# Tuning a nanobody against TusB, swap by swap

The starting design is a nanobody modelled against TusB, a sulfurtransferase complex subunit from Candidatus Manganitrophaceae bacterium. It sits on a patch of helix, strand and loop, held mainly by its CDR3 loop with help from CDR1.

Target: MNKKKTLHILKNKKDQTPLDFIKQIEGAQKIAIILIQNAVLMDLSVLKTQPLVLAEDPCVNIKTSHQKISYEEMLAMIFEYDAVVSW

Starting nanobody: QVQLQESGGGLVQAGGSLRLSCAVSGSDISIAKAGWYRQAPGKQREFVASISSIGSTNYRDSVKGRFTISRDNAKNTVYLQMNSLKPEDTAVYYCNARVLDFDSGRVLYNYWGQGTQVTVSS

In silico complex, binder last:
Amino acid sequence: MNKKKTLHILKNKKDQTPLDFIKQIEGAQKIAIILIQNAVLMDLSVLKTQPLVLAEDPCVNIKTSHQKISYEEMLAMIFEYDAVVSW
Amino acid sequence: QVQLQESGGGLVQAGGSLRLSCAVSGSDISIAKAGWYRQAPGKQREFVASISSIGSTNYRDSVKGRFTISRDNAKNTVYLQMNSLKPEDTAVYYCNARVLDFDSGRVLYNYWGQGTQVTVSS
Repeated sequence: MNKKKTLHILKNKKDQTPLDFIKQIEGAQKIAIILIQNAVLMDLSVLKTQPLVLAEDPCVNIKTSHQKISYEEMLAMIFEYDAVVSW
Repeated sequence: QVQLQESGGGLVQAGGSLRLSCAVSGSDISIAKAGWYRQAPGKQREFVASISSIGSTNYRDSVKGRFTISRDNAKNTVYLQMNSLKPEDTAVYYCNARVLDFDSGRVLYNYWGQGTQVTVSS
């Protein structure tokens, strides 16, 4: 069975709507989450899915326990997923 | 759960050919980038060839025109066709792949094979 693969891009740490939505679909879809801008500080512990953090500026060291990805890697992922949702 | 298995190594006379294969196993994966590296005894591991998700290739200068990297996305397999082999090509050859594993939390993780010996005799 080929579950839908969706990539979610979150940019606002104060916006909880993406977490509520993703939690509802985690069992039915294969989800990846990329955090950008101030969303890199978000607490996603309510979700089973571990996020990736975009390191937009290689000169800025983002302090996070999550896997960092480059802009090139984010673009590669976009081409591999069935849908991309930006929040 | 993602595993890389190299095959196709062995002993060959100079001027001969070998085809290395790297099968990437996993329940639901995509290979974002793959490549071959080699290491001769007492030397550092060195780049040989790479291929991107769109088929763009790069080669170490010393193997250009002799080696060809390719991929079969339906089989999740990467190949290295090695022609006009020289004794200096003798090494353990390692497959490396950067893999999107849609079933685990290890998206874009790099995986290495265990290596396959290539020995080129004069």

Residues are numbered sequentially along each chain, not by an antibody scheme. In CDR3, Leu100, Val107 and Leu108 gather around the target's helical Met77, while Phe102 lies against target Lys5 and Tyr81. Salt bridges join binder Asp28 to target Lys5 and Lys30, binder Asp103 to Lys30, and binder Arg98 to target Glu73. Binder Ser30 hydrogen-bonds to target Glu80.

Every structure and outcome here comes from computation, with nothing measured at the bench. Each mutant is built on the running best and compared with it.

## 1. D28Y + R98Y + L108W

What do large aromatics do at these CDR1 and CDR3 positions?

Prediction: The modelled interface deteriorates sharply, and no reliable pose emerges. The swaps remove the charges that pair with target Lys5, Lys30 and Glu73, and add bulk where Leu108 meets target Ile69, Glu73 and Met77. Lost charge or crowding could be responsible.

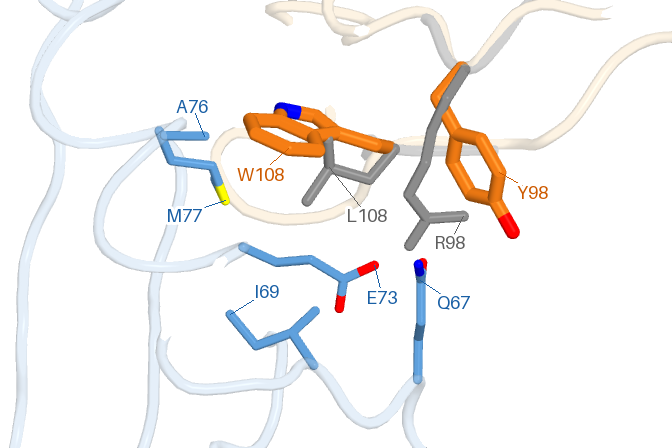
L108W and R98Y overlaid on the earlier pose near target Ile69, Glu73 and Met77, with old side chains gray, new ones orange and target residues blue. Dashes in these pictures mark polar contacts in a single prediction; only those that persist from model to model count as bonds in the text.

## 2. L100Y + F102D

How does CDR3 take to a tyrosine and an aspartate in place of hydrophobic residues?

Prediction: The calculation strongly disfavors this mutant and cannot place it with confidence. Tyrosine may fit poorly where Leu100 touches target Met77 and Glu80. Aspartate could in principle attract target Lys5, but it lacks the broad face Phe102 presents to Lys5 and Tyr81.

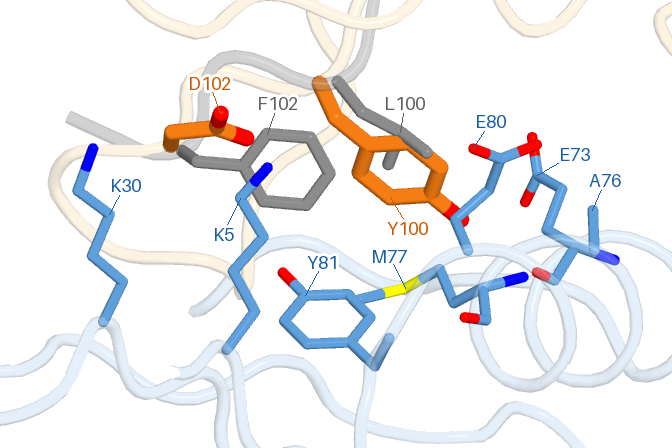
L100Y and F102D overlaid on the earlier pose, with target Lys5, Met77, Glu80 and Tyr81.

## 3. V107I

Does one extra carbon in CDR3 matter?

Prediction: Predicted binding is improved, and this becomes the running best. Ile107 keeps valine's contacts with target Leu52 and Met77 and adds a backbone hydrogen bond to target Gln67. Binder Ser30 also settles against target Glu80. The longer side chain probably fills the hydrophobic space better and helps seat the loop.

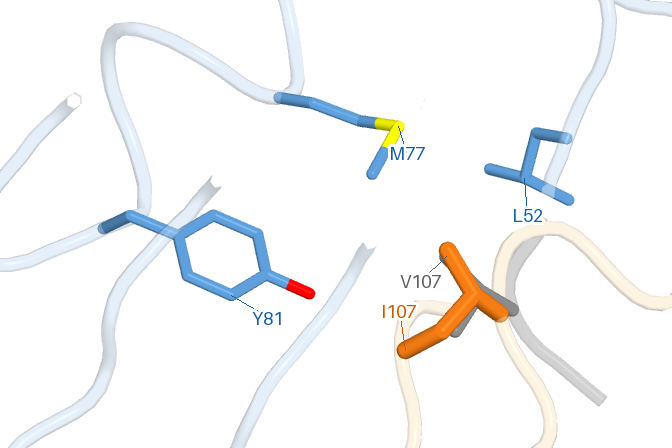
V107I beside target Leu52, Met77 and Tyr81.

## 4. R98S + F102G

What happens when two large CDR3 side chains shrink?

Prediction: The mutant ranks worse. Ser98 loses arginine's salt bridge to target Glu73, and Gly102 only grazes target Lys5, Lys30 and Tyr81. The nanobody shifts, forming hydrogen bonds from its Ser52 to target Glu72 and its Tyr109 to Glu73. These apparently do not make up for the losses.

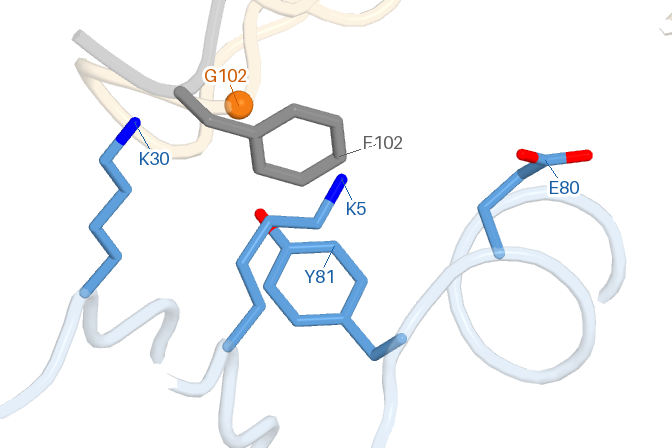
F102G with target Lys5, Lys30, Glu80 and Tyr81.

## 5. R98Y + L108I

How does tyrosine at 98 fare alongside a leucine isomer at 108?

Prediction: Affinity is expected to fall steeply, with no dependable pose. Tyrosine cannot reproduce the salt bridge to target Glu73, and isoleucine changes the shape offered to target Ile69 and Met77. R98Y also appears in mutant 1, which makes it a suspect without proving the case.

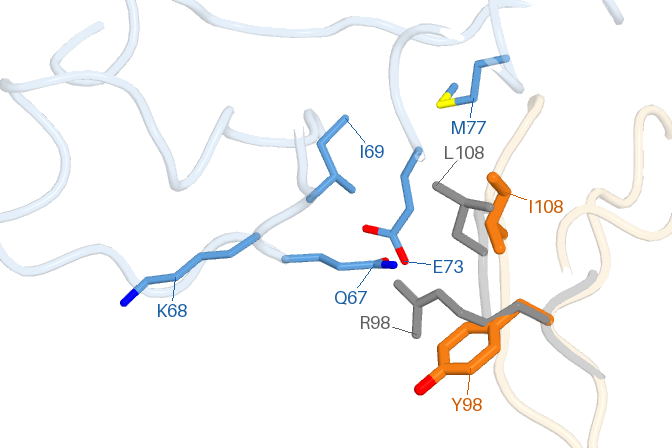
L108I and R98Y overlaid on the earlier pose, near target Gln67, Ile69, Glu73 and Met77.

## 6. Y109T

What if threonine replaces the ring late in CDR3?

Prediction: Predicted binding is essentially unchanged, so the running best stays. Tyr109 only brushes target Gln67, and Thr109 makes no lasting contact. In this pose the ring seems to contribute little.

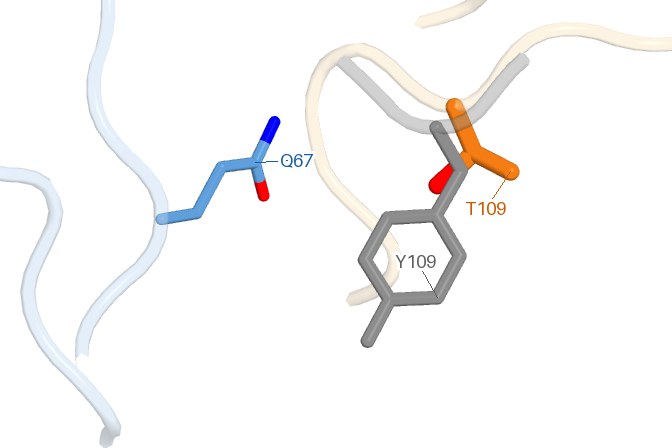
Y109T near target Gln67.

## 7. L100G

What follows from removing the side chain at CDR3 position 100?

Prediction: The mutant ranks far worse and has no trustworthy pose. Leu100 rests on target Met77 and Glu80, and glycine leaves nothing to cover them while also loosening the backbone. As a lone swap, it shows how much the modelled complex depends on this position.

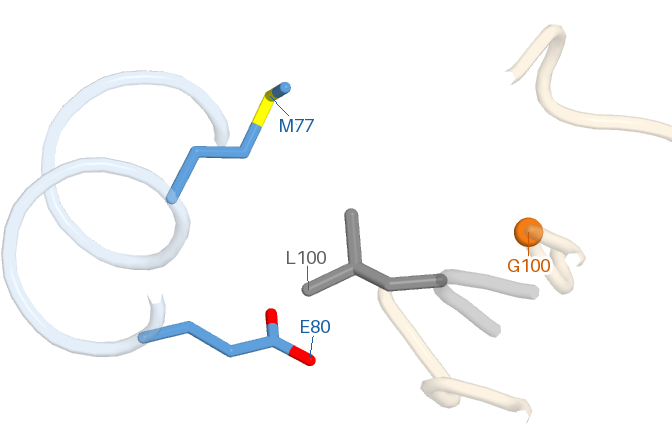
L100G at target Met77 and Glu80.

## 8. S53T + F102L + Y109N

How does a CDR2 swap combine with smaller residues in CDR3?

Prediction: The mutant ranks about level and is not kept. Leu102 retains phenylalanine's contacts with target Lys5 and Tyr81, adding Glu80 and a backbone hydrogen bond to Tyr81. Thr53 meets target Glu72, where serine only skimmed Ala76, and Asn109 stays clear. The pose moves, costing binder Asp28 its salt bridge to target Lys30, so gains and losses may cancel.

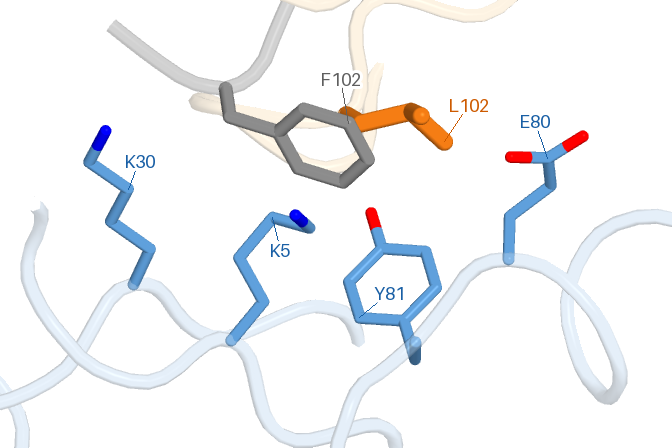
F102L among target Lys5, Lys30, Glu80 and Tyr81.

## 9. S30I + F102D + N110R

What comes of a hydrophobic residue in CDR1 and new charges in CDR3?

Prediction: Predicted binding is greatly reduced, and the placement is uncertain. Ile30 cannot supply serine's side-chain hydrogen bond to target Glu80, and Asp102 again removes the ring from target Lys5 and Tyr81. Asn110 has no regular contact to lose. F102D is shared with mutant 2, though neither isolates it.

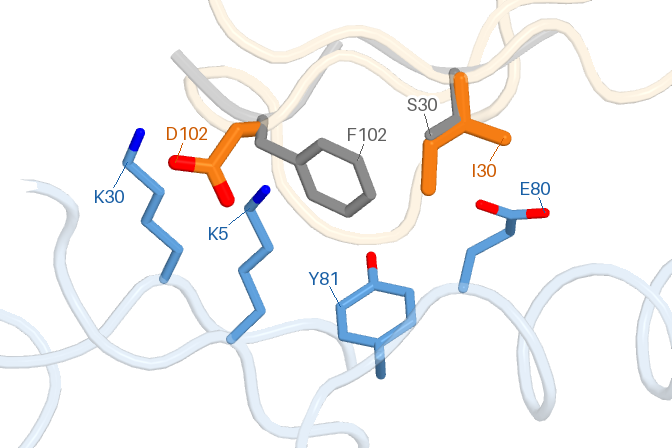
F102D and S30I overlaid on the earlier pose, with target Lys5, Lys30, Glu80 and Tyr81.

## 10. R106G + L108G

What do glycines on either side of Ile107 do?

Prediction: The modelled interface improves, and both swaps join the running best. Arg106 has no stable contact to give up, but Gly108 forfeits leucine's packing on target Ile69, Glu73 and Met77.

The nanobody repositions. Its Lys33 forms a salt bridge with target Glu72, Ser53 meets target Ala76, and Ile107 trades target Leu52 for Glu73, while binder Ser30 leaves Glu80. A slimmer, more flexible loop may permit this seating, although neither glycine can be credited alone.

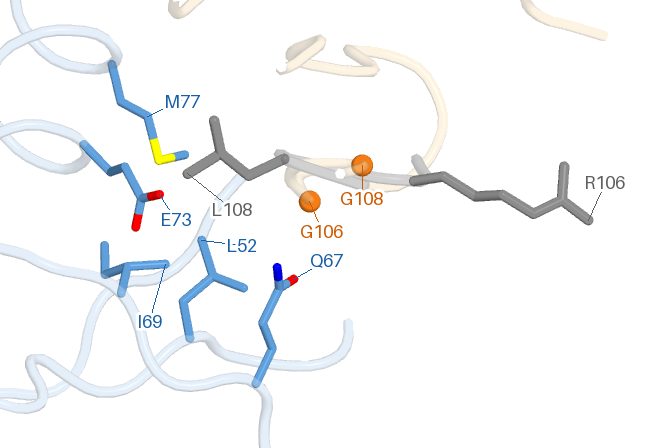
L108G and R106G with target Leu52, Gln67, Ile69, Glu73 and Met77.

## 11. L100I + F102Y + G106L

How does CDR3 respond to a moved branch, an added hydroxyl and a new leucine?

Prediction: The calculation favors this mutant, which becomes the running best. Ile100 keeps leucine's contacts with target Met77, Glu80 and Tyr81. Tyr102 stays on target Lys5 and Tyr81 but leaves Glu80, which binder Ser53 now touches. Leu106 packs against target Leu52, which glycine hardly reached. That hydrophobic pairing is a plausible source of the gain, but the swaps arrive together.

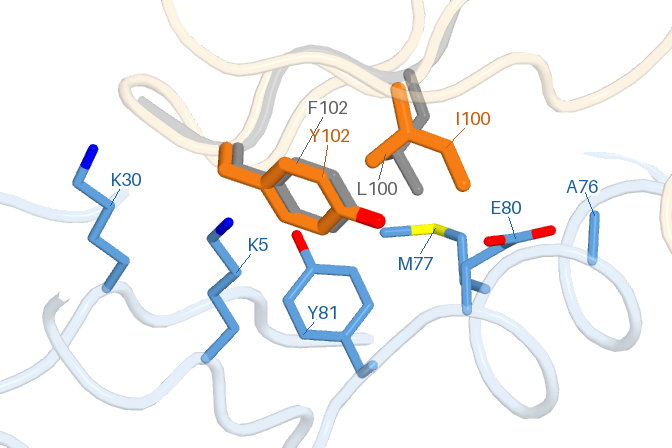
F102Y and L100I against target Lys5, Met77, Glu80 and Tyr81.

## 12. I107R

What does a positive charge do at CDR3 position 107?

Prediction: This swap is expected to reduce affinity severely, and no convincing pose is found. Ile107 lies against target Glu73 and Met77, with its backbone bonded to Gln67. The nearby glutamate might seem to invite arginine, but a long, charged side chain probably fits badly in a spot suited to compact hydrocarbon.

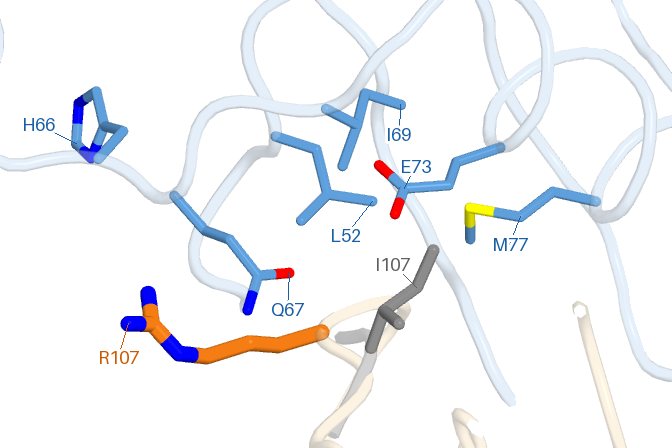
I107R overlaid on the earlier pose, among target Leu52, Gln67, Ile69, Glu73 and Met77.

## 13. I100V + Y102F

What is the effect of trimming a carbon and a hydroxyl from CDR3?

Prediction: The modelled interface deteriorates markedly. Val100 still touches target Met77 and Tyr81 but loses Glu80, which Phe102 picks up while staying on Lys5 and Tyr81. The pose shifts, and binder Ile107 comes off Met77 as binder Ser53 leaves Glu80. Small trims can apparently unsettle neighboring contacts.

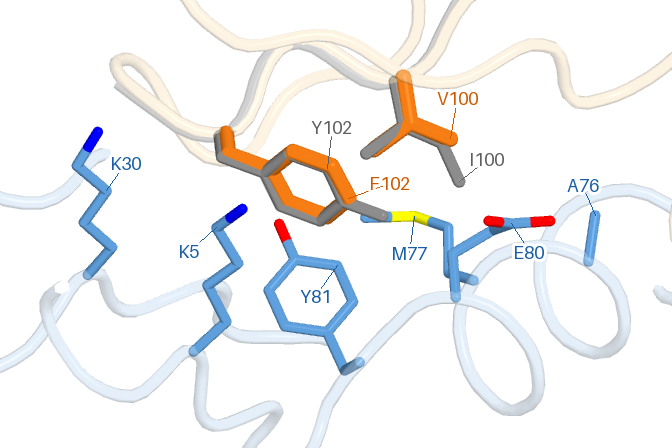
Y102F and I100V with target Lys5, Met77, Glu80 and Tyr81.

## 14. I54V + I107L

How do conservative hydrophobic swaps in CDR2 and CDR3 fare?

Prediction: The calculation finds little difference, and the running best stands. Val54 keeps the contact with target Phe79. Leu107 reproduces isoleucine's packing on target Glu73 and Met77 and its backbone bond to Gln67. Both sites seem to accept a close aliphatic relative.

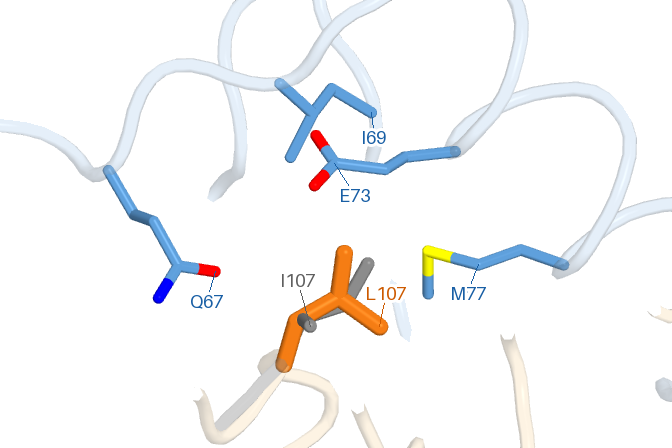
I107L beside target Gln67, Ile69, Glu73 and Met77.

## 15. Y102R

What happens with arginine in place of the CDR3 ring at 102?

Prediction: The mutant is heavily disfavored, with no credible pose. Tyr102 lies against target Lys5 and Tyr81. Arginine gives up that aromatic packing and brings positive charge toward target Lys5 and Lys30, where repulsion is likely.

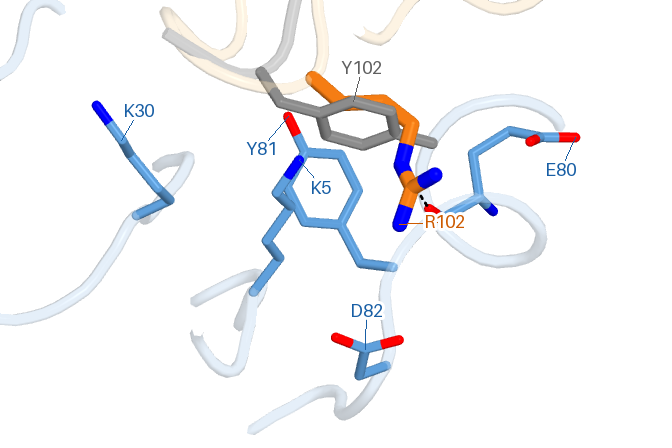
Y102R near target Lys5, Lys30, Glu80 and Tyr81.

## 16. R98H + Y102E + D103N

What does rearranging the charges of CDR3 do?

Prediction: Predicted binding drops sharply, and the pose is unresolved. Histidine is shorter than Arg98 and mostly neutral, a poor substitute opposite target Glu73. Asn103 lacks the charge that pairs with target Lys30, and Glu102 removes the ring from target Lys5 and Tyr81. Any of these could contribute.

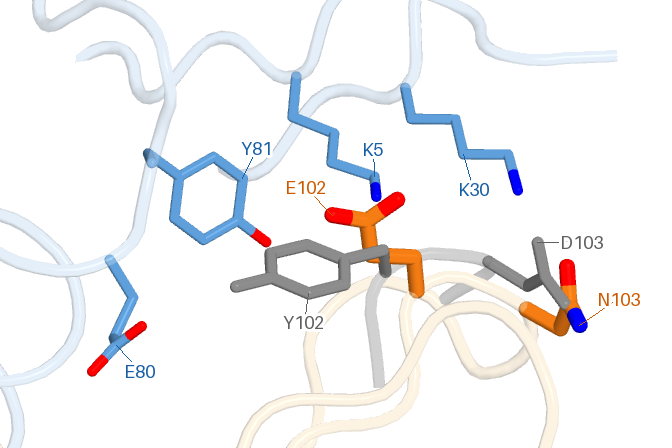
Y102E and D103N overlaid on the earlier pose, with target Lys5, Lys30, Glu80 and Tyr81.

## 17. Y102F

What does removing only the hydroxyl at 102 do?

Prediction: The mutant ranks about the same, so tyrosine stays. Phe102 makes the same contacts with target Lys5 and Tyr81, suggesting that the hydroxyl is dispensable. This points to I100V, alone or in combination, as the problem in mutant 13.

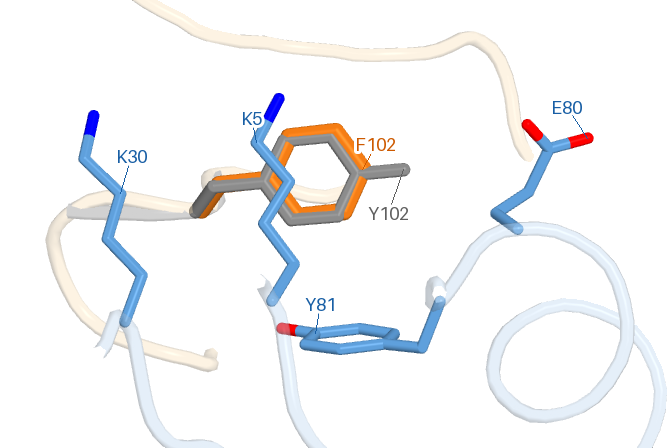
Y102F with target Lys5, Lys30, Glu80 and Tyr81.

## 18. Y102L

How does an aliphatic side chain compare with the ring at 102?

Prediction: It ranks far worse. Leu102 still touches target Lys5 and Tyr81, even adding a backbone hydrogen bond to Tyr81. However, binder Ile100 loses Tyr81 and gains target Ala76, and binder Ser30 replaces Ser53 on Glu80. These contacts do not readily explain so large a drop. Leucine is tolerated in mutant 8, so its effect probably depends on the surrounding sequence and pose.

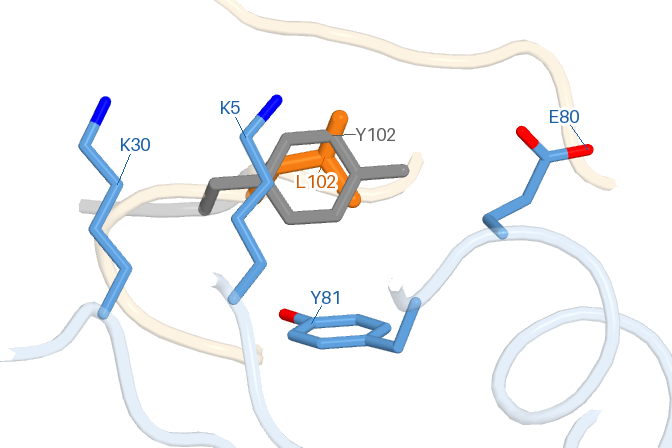
Y102L with target Lys5, Lys30, Glu80 and Tyr81.

## The final design and what TusB wants

The overall best is mutant 11, which differs from the start by L100I + F102Y + R106L + V107I + L108G. It ranks far better than the starting design, and its interface is predicted with confidence.

Final nanobody: QVQLQESGGGLVQAGGSLRLSCAVSGSDISIAKAGWYRQAPGKQREFVASISSIGSTNYRDSVKGRFTISRDNAKNTVYLQMNSLKPEDTAVYYCNARVIDYDSGLIGYNYWGQGTQVTVSS

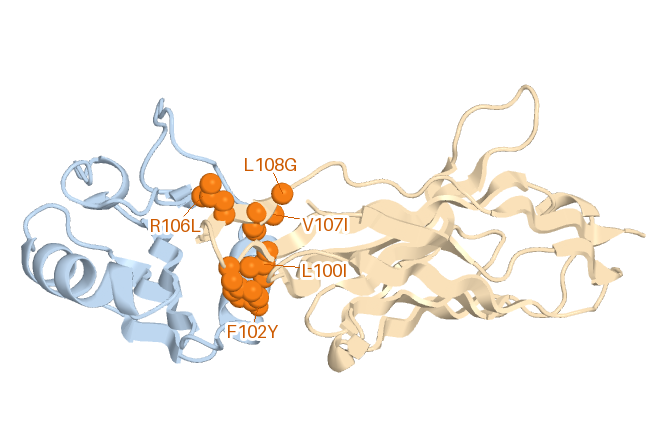
The final complex, with the target pale blue, the binder pale orange and side chains that differ from the start as orange spheres.

The predictions favor a hydrophobic CDR3 core over target Met77 and Tyr81. Binder position 100 suits isoleucine or leucine, 107 suits the same pair, and 102 does best with tyrosine or phenylalanine against target Lys5 and Tyr81. Leucine at 106 covers target Leu52, while 108 can be glycine.

Around that core, the modelled complex matches charges. Binder Asp28 and Asp103 face the target's Lys5 and Lys30 patch, and binder Lys33, Arg98 and framework Arg71 pair with target Glu72, Glu73 and Glu80, respectively. None of these is tested alone, though every mutant replacing Arg98 ranks lower. Binder Ser53, Ile54 and Tyr109 add contacts along the target helix.

The calculation argues against shrinking position 100, putting arginine at 107, and replacing the final design's ring at 102 with a charged side chain or leucine.